# Fitting a nanobody to a bacterial acetyltransferase

The surface covered by this nanobody consisted mostly of β-strands, with a few adjoining loops, and mixed hydrophobic side chains with acidic and basic ones. It belonged to the [ribosomal protein bS18]-alanine N-acetyltransferase of an Oscillospiraceae bacterium. All structures and binding outcomes described here were predicted, not measured.

Target sequence: MHSNHIEALARLEEECFSEPWSFESLANELYNPIAVFYVAEFDGEVCGYAGMHHIVDECYVTNIAVTKKHRRKGVATHLLKKLIAYAKEHDCSLITLEVRKSNTAAIGFYESNGFETEGERRDFYRNPTENALIMTLRF

Starting nanobody, 114 residues: QVQLVESGGGLVQAEGSLRLSCLVSGDIGSFYSMGWYRQAPGKQREFVARIIINGGELYADSVRGRFTISKDNSKKTLYLQMGSLQPEDTAVYYCRLLSREVYWGQGTQVTVSS

A model of the two together, with the target as the first chain:
């Protein structure tokens, strides 16, 4: 991820999330030594991104987002596969993430890529308040 | 700085229960995950249970429903409540703490007799 992507990522965050990362938070991730990011572009425009934190042998997904225009075209799957390949290359034992319990589309997407539900956190999300499922791909 | 000391192991009959404790010296509020691993004789160390920074609890399939992980920040202690123990649960149990690096305890022996 390069600094020239940050504005496009901030707009994508606002398109995709009720509590988007700010421009400042995204810029700070550029300098975060544990952050791993992949950006998808089509015709020079950002169409999606995926990020995670790599902590020794565990990976914690921060976000996966695709513009509405490019959804259902395999962009999210390609980005997730990049994260999985990175984790395998670095001998990680797992990738884990949180997802809104009501987000059945995202849950189905992760399940089709080998993730399993491993737990649930009460009132993890806000606006609205909602439980999170903890979904993990173990290697 | 960070040291992990396990306790609570011992000999127990099948179907019995034990509670393992892991006392952490140092500031545990900065950890990414805390968990338990085990190693039986002649086998590789395997994952048992983990609490991640958000409080999510993850379990190996072999212990799900029988073991419960928890922590007490005021006592700086991680727990593993083990129920319905079977001989195949016999192993040295290790506390693991993940931050910028991995910290391991020295382990505590759990032996389940038939």
């Amino acid at each position: 991820m390069h600094s020239n992507h940050i504005e496009a990522l901030a707009r994508l965050e606002e398109e995709c999330f009720s509590e988007p990362w700010s421009f400042e938070s995204l810029a700070n991730e550029l300098y975060n030594p544990i952050a791993v990011f992949y950006v998808a572009e089509f015709d020079g425009e950002v169409c999606g991104y995926a990020g995670m934190h790599h902590i020794v042998d565990e990976c914690y997904v921060t976000n996966i987002a695709v513009t509405k225009k490019h959804r259902r075209k395999g962009v999210a799957t390609h980005l997730l596969k990049k994260l999985i390949a990175y984790a395998k290359e670095h001998d990680c034992s797992l990738i884990t993430l949180e997802v809104r319990k009501s987000n059945t589309a995202a849950i189905g997407f992760y399940e089709s890529n080998g993730f399993e539900t491993e737990g649930e956190r009460r009132d993890f999300y806000r606006n609205p308040t909602e439980n999170a499922l903890i979904m993990t791909l173990r290697f | 700085q960070v040291q992990l000391v396990e306790s609570g192991g011992g000999l127990v009959q099948a179907e019995g229960s034990l509670r393992l404790s892991c006392l952490v010296s140092g500031d545990i509020g900065s950890f990414y995950s805390m968990g338990w691993y085990r190693q039986a004789p002649g086998k590789q160390r395997e994952f048992v249970a983990r609490i991640i920074i958000n409080g999510g609890e993850l379990y190996a399939d072999s212990v799900r429903g029988r073991f419960t992980i928890s922590k007490d920040n005021s006592k700086k202690t991680l727990y593993l409540q083990m129920g319905s123990l079977q001989p195949e649960d016999t192993a040295v149990y290790y506390c693991r703490l993940l931050s910028r690096e991995v910290y391991w305890g020295q382990g505590t022996q759990v032996t389940v007799s038939s």

Residues are numbered sequentially along each chain, not by an antibody scheme. A script chose the mutations, and each candidate was compared with the parent sequence, meaning the best design up to that point. The starting nanobody had no reliably predicted position on the target.

## 1. N54G, E57L and L98V

The combination of N54G and E57L in CDR2 with L98V in CDR3 was disfavored by the calculation. It removed an amide and a negative charge from one loop and shortened a hydrophobic side chain in the other. Neither design could be placed with confidence, so contacts offered no explanation.

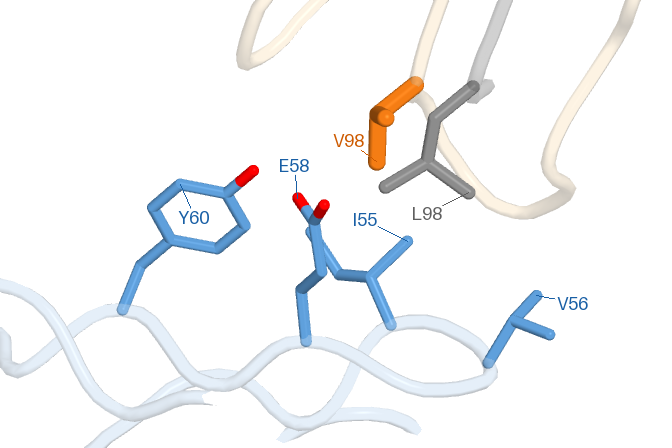
L98V near target Ile55, Val56, Glu58 and Tyr60, with the old side chain gray, the new one orange and target residues blue. Here and below, any dashes link polar atoms that lie close in one sampled model; the text counts only contacts that most of the models share.

## 2. L58V, Y59S and L98V

With L58V and Y59S in CDR2 alongside L98V, predicted affinity decreased. All three side chains became smaller, but the nanobody still found no convincing site, and no single mutation could be blamed. The starting design remained the parent sequence.

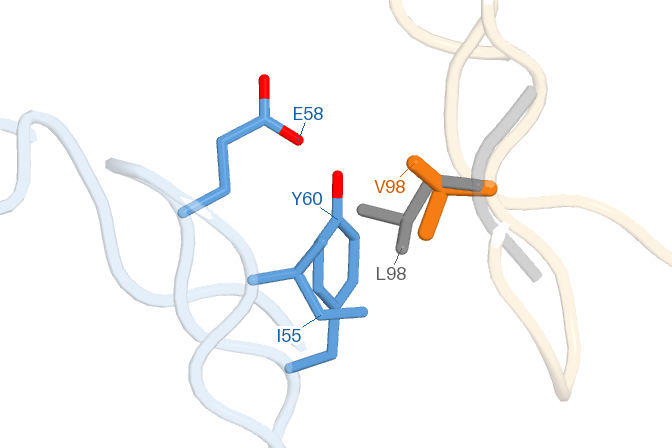
L98V near target Ile55, Glu58 and Tyr60, with the old binder laid onto the new pose.

## 3. I53P, L58V and Y59S

Three CDR2 mutations, I53P, L58V and Y59S, were predicted to improve binding greatly. A defined interface appeared: binder Pro53 rested against target Tyr60, binder Val58 lay against target Glu118 and Ile134, and binder Ser59 formed a backbone-to-backbone hydrogen bond with target Glu118.

Proline restricts the backbone and stacks well on aromatic rings, so it may have both shaped the loop and supplied a contact. It was not tested alone, however, and the credit belonged to the set. All three mutations were carried forward.

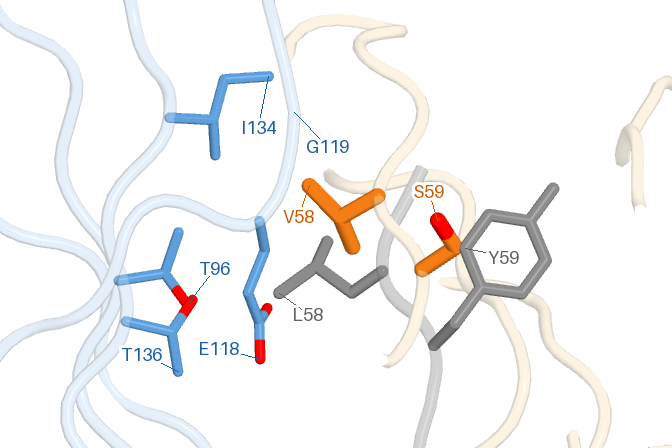
L58V and Y59S near target Thr96, Glu118, Gly119, Ile134 and Thr136.

## 4. L98H

L98H in CDR3 sharply decreased predicted affinity. In the parent sequence, binder Leu98 nestled against target Ile55, Val56 and Glu58; with histidine, the whole placement became uncertain. A rigid, flat ring may have fitted this spot poorly. Leucine stayed.

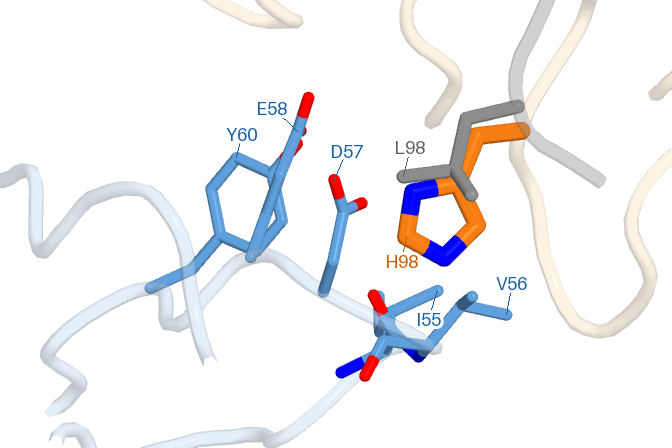
L98H beside target Ile55, Val56, Asp57, Glu58 and Tyr60.

## 5. P53V, E57Y and S99Y

The candidate carrying P53V, E57Y and S99Y was strongly disfavored. Binder Val53 made a backbone hydrogen bond to target Arg121 in place of proline's contact with target Tyr60. The new tyrosines added little: Tyr57 only grazed the target, as glutamate had, and Tyr99 made no lasting contact.

Binder Arg50, though unchanged, lost its hydrogen bonds to target Tyr60 and Thr96 and its contact with Leu94. That indirect loss plausibly contributed to the result.

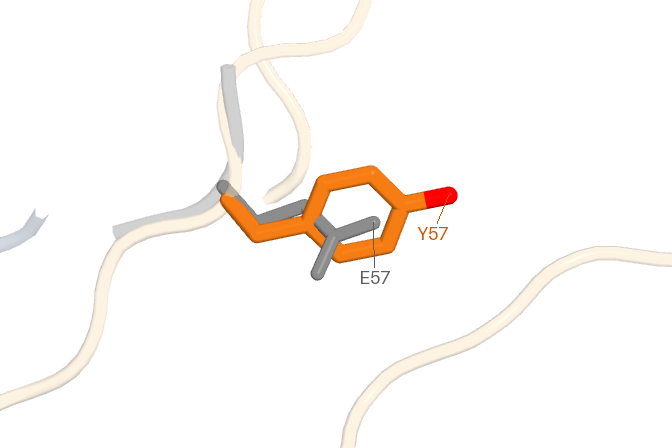
E57Y, with no target residue close enough to be drawn.

## 6. S59N, L98F and R100H

Together, S59N, L98F and R100H were predicted to impair binding severely, and no dependable complex remained. Binder Ser59 had bonded to target Glu118 through its backbone, which asparagine could in principle also do, and binder Arg100 had only brushed target Val56. The ring at binder position 98 was therefore a reasonable suspect, echoing histidine, although this candidate did not isolate it.

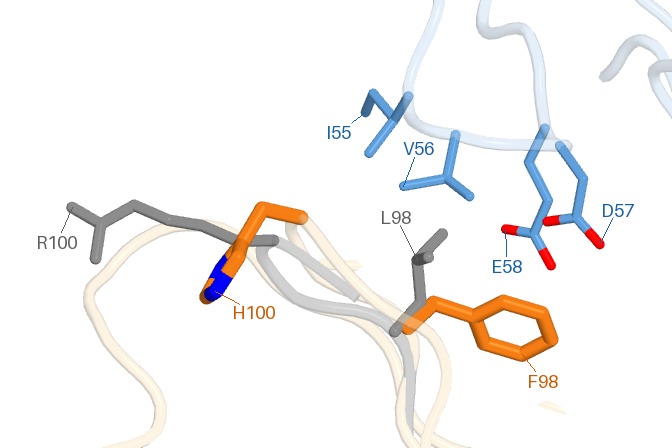
L98F and R100H near target Ile55, Val56, Asp57 and Glu58, with the variant laid onto the earlier design's pose.

## 7. V102A

Predicted affinity decreased with V102A in CDR3. Binder Val102 had lightly touched target Val56 and Asp57, whereas the shorter alanine reached only Val56. Binder Arg50 also lost a salt bridge with target Glu118, suggesting that even a peripheral side chain helped set how the nanobody sat. Valine was retained.

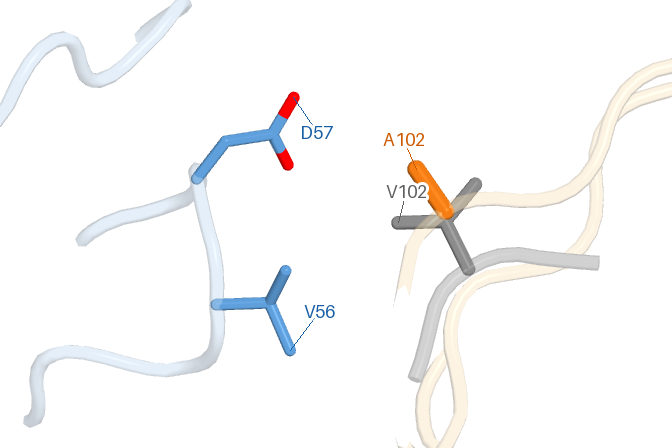
V102A beside target Val56 and Asp57.

## 8. L98V

On its own, L98V was favored by the calculation. Valine, one carbon smaller, kept leucine's contacts with target Ile55, Val56 and Glu58. The contacts changed in CDR1, where binder Phe31 settled against target Ile34, His53 and Ile55 while binder Tyr32 eased away from Ile55.

The smaller residue may have let CDR1 seat better on this largely hydrophobic patch. L98V had also appeared in two disfavored candidates, but with other mutations and without a defined interface to refine. It now joined the parent sequence.

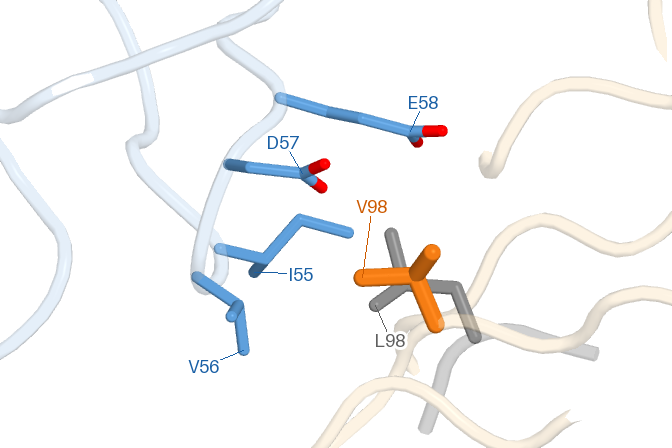
L98V beside target Ile55, Val56, Asp57 and Glu58.

## 9. R50Y, N54V and E57V

Introducing R50Y, N54V and E57V into CDR2 caused a large decrease in predicted affinity and left the nanobody without a clear placement. Binder Arg50 had hydrogen-bonded to target Tyr60 and Thr96, and binder Asn54 to target Glu98 and Arg121, while binder Glu57 had made only glancing contacts. Valine has no side-chain hydrogen-bonding groups, and tyrosine lacks arginine's flexible reach, so damage to this polar network was a likely cause.

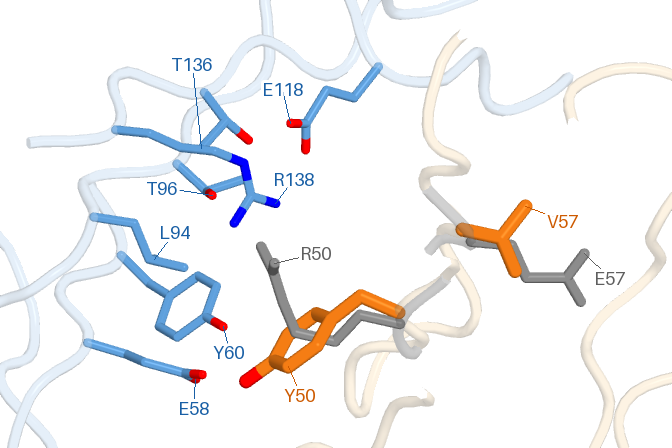
R50Y and E57V near target Tyr60, Leu94, Thr96, Glu118 and Arg138, with the variant laid onto the earlier design's pose.

## 10. Y32W, E57K and S59N

The calculation strongly disfavored Y32W, E57K and S59N, which enlarged a CDR1 ring, reversed a CDR2 charge and lengthened a small polar residue. No reliable pose survived. Binder Tyr32 had only skimmed target Ile55, and binder Glu57 was similarly peripheral, so the old contacts explained little. Both candidates containing S59N had fared badly, but neither tested it alone.

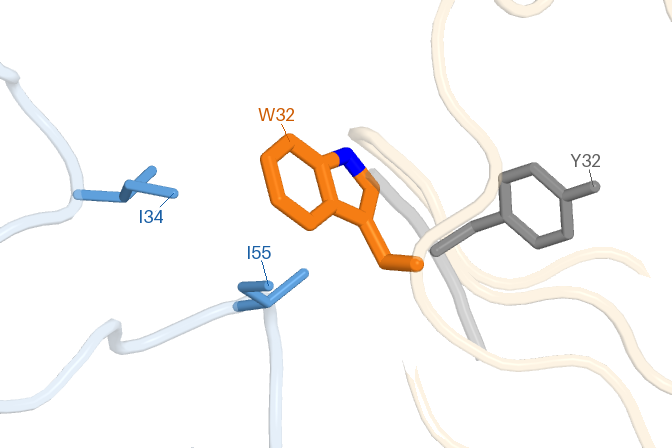
Y32W beside target Ile34 and Ile55.

## 11. R96L

R96L in CDR3 was predicted to impair binding greatly. Binder Arg96 had formed salt bridges with target Asp57 and Glu58. Leucine offered these neighboring carboxylates neither charge nor hydrogen bonds, and the complex was no longer predicted with confidence. As a single mutation, this was good evidence that the acidic patch needed its arginine partner.

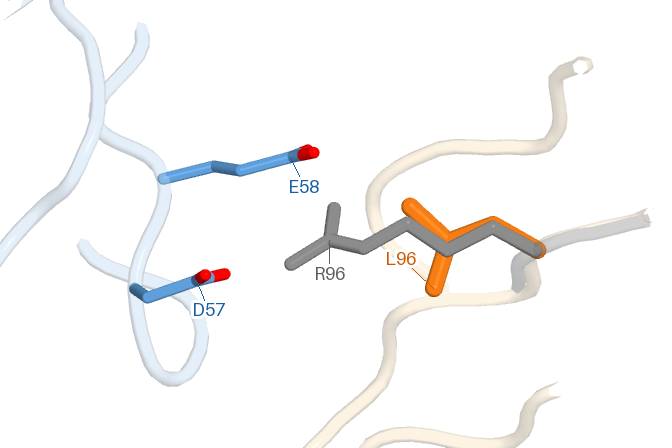
R96L near target Asp57 and Glu58, with the variant laid onto the earlier design's pose.

## 12. V98N

V98N left predicted affinity essentially unchanged. Binder Asn98 traded valine's packing against target Ile55 and Val56 for hydrogen bonds to the Ile55 backbone and to Glu58, against which it still rested. Binder Phe31 lost its contact with target Ile55, while binder Pro53 gained one there and binder Ile52 met target Thr96.

Polar bonds apparently compensated for lost packing, suggesting that compactness mattered more here than hydrophobicity. The parent sequence kept valine.

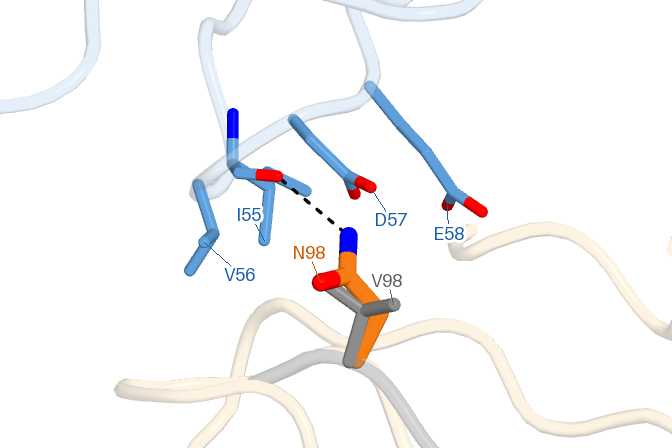
V98N beside target Ile55, Val56, Asp57 and Glu58.

## 13. V58T

Predicted affinity fell steeply with V58T in CDR2. Threonine has nearly valine's shape, with a hydroxyl replacing a methyl, and it still lay against target Glu118 and Ile134. Binder Arg50, however, left target Leu94 and Thr96 and formed a salt bridge with target Glu58. A hydroxyl beside the target's nonpolar Ile134 may have unsettled the fit, and the new salt bridge evidently did not make up for it.

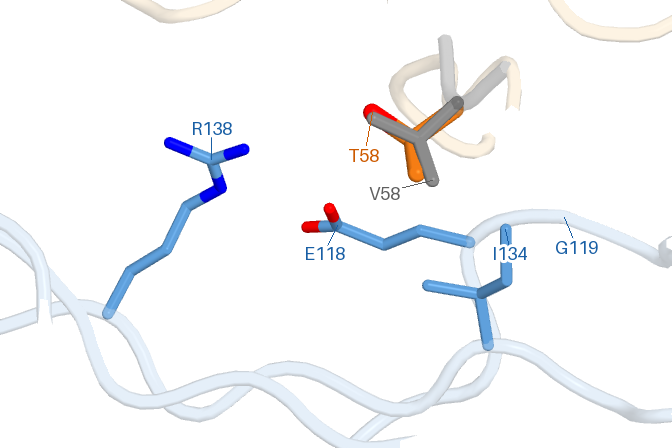
V58T near target Glu118, Gly119, Ile134 and Arg138.

## 14. P53K, G55T and S99D

P53K and G55T in CDR2, combined with S99D in CDR3, were heavily disfavored, and the interface became undefined. Lysine replaced the proline that had met target Tyr60. Binder Gly55 had only grazed target Arg121, but threonine allows fewer backbone shapes, and binder Asp99 brought negative charge near an acidic part of the target. Any of these could have contributed.

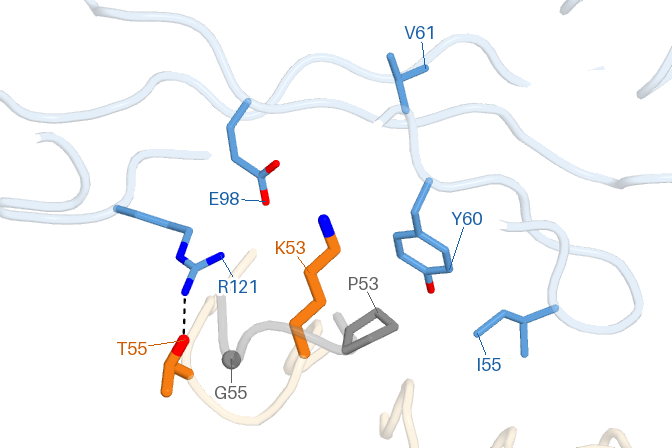
P53K and G55T near target Ile55, Tyr60, Val61, Glu98 and Arg121.

## 15. S33P

The CDR1 mutation S33P was predicted to impair binding severely. Binder Ser33 had hydrogen-bonded to target Glu58, whereas the proline variant had no trustworthy pose. Proline lacks both the hydroxyl and a backbone NH and also constrains the chain, so either a lost bond or a distorted loop could have been responsible.

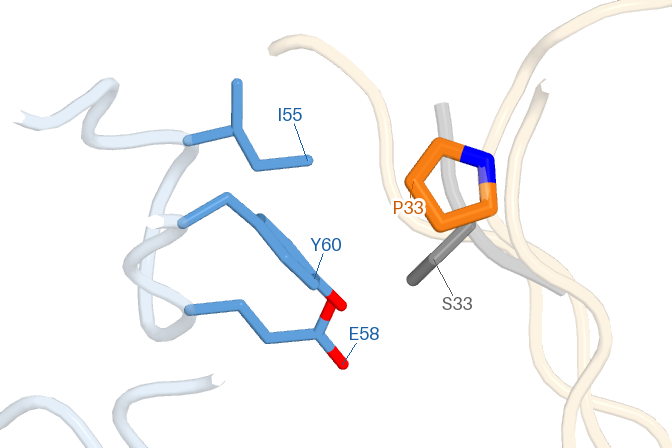
S33P near target Ile55, Glu58 and Tyr60, with the variant laid onto the earlier design's pose.

## 16. F31L, S33T and I52V

With F31L, S33T and I52V, predicted affinity decreased greatly, and the nanobody could not be reliably positioned. Each mutation preserved broad chemical character but reshaped a contact: binder Phe31 on target Ile34, His53 and Ile55, binder Ser33 at target Glu58, and binder Ile52 on target Tyr60 and Ile134. Similar chemistry was apparently not enough, though the separate costs remained unknown.

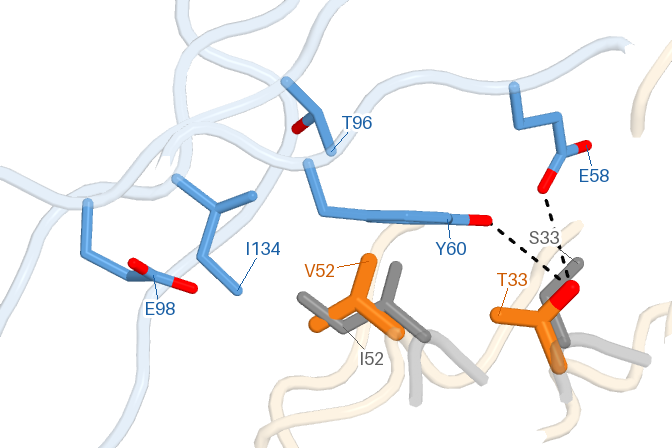
I52V and S33T near target Glu58, Tyr60, Thr96, Glu98 and Ile134.

## 17. R50P

R50P was strongly disfavored by the calculation. Proline could not reproduce arginine's hydrogen bonds to target Tyr60 and Thr96, and the nanobody shifted, placing Pro50 against target Glu118, Gly119 and Ile134. Binder Phe31 lost target His53 and Ile55, and binder Ile52 lost target Tyr60. Arginine had sat near the like-charged target Arg138, but its contacts seemed to outweigh any repulsion.

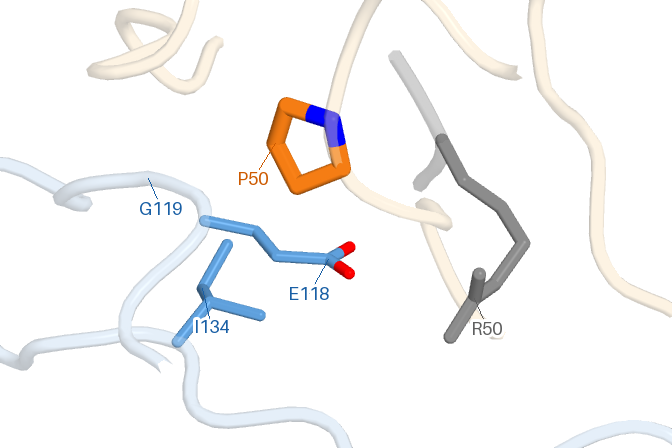
R50P near target Glu118, Gly119 and Ile134, with the old binder laid onto the new pose.

## 18. F31I

F31I in CDR1 produced a large decrease in predicted affinity. Where phenylalanine had spanned target Ile34, His53 and Ile55, isoleucine held no consistent contact. Binder Arg50 again exchanged its hydrogen bond to target Thr96 for a salt bridge with target Glu58. The patch probably needed the ring's reach and flat face as well as its hydrophobicity.

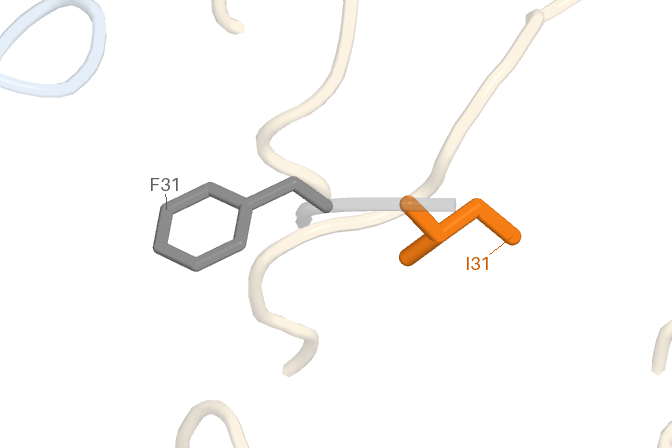
F31I, with the old binder laid onto the new pose and no target residue close enough to be drawn.

## What this target wanted from a binder

The best design overall was candidate 8, carrying I53P, L58V, Y59S and L98V. Its interface was confidently modelled, and it was predicted to bind far better than the starting nanobody.

Final sequence: QVQLVESGGGLVQAEGSLRLSCLVSGDIGSFYSMGWYRQAPGKQREFVARIIPNGGEVSADSVRGRFTISKDNSKKTLYLQMGSLQPEDTAVYYCRLVSREVYWGQGTQVTVSS

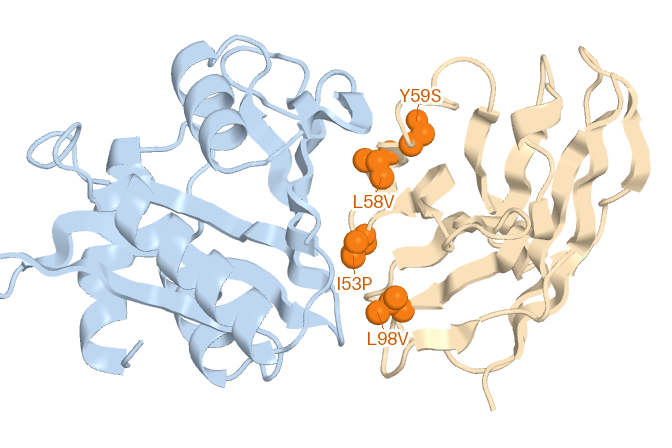
The whole final complex, with the target pale blue, the binder pale orange and the side chains that differ from the start as orange spheres.

In CDR2, the predictions favored nonpolar packing surrounded by hydrogen bonds. Binder Ile52, Pro53 and Val58 together covered target Tyr60 and Ile134. Binder Arg50 bonded to target Tyr60 and Thr96, binder Asn54 to target Glu98 and Arg121, and the backbone of binder Ser59 to that of target Glu118. Framework Phe47 and Arg64 met target Arg138 and Glu118, respectively, but were never varied.

In CDR1 and CDR3, the calculation preferred an aromatic ring at position 31, a small hydrogen-bond donor at 33, arginine at 96 opposite target Asp57 and Glu58, and valine over alanine at 102. Binder position 98 did best with a compact side chain, either valine or asparagine.

The predictions argued against rings at binder position 98, proline at 33 or 50, and threonine at 58. They also disfavored the candidates in which binder Arg50 lost its bond to target Thr96, even when it gained a salt bridge in return.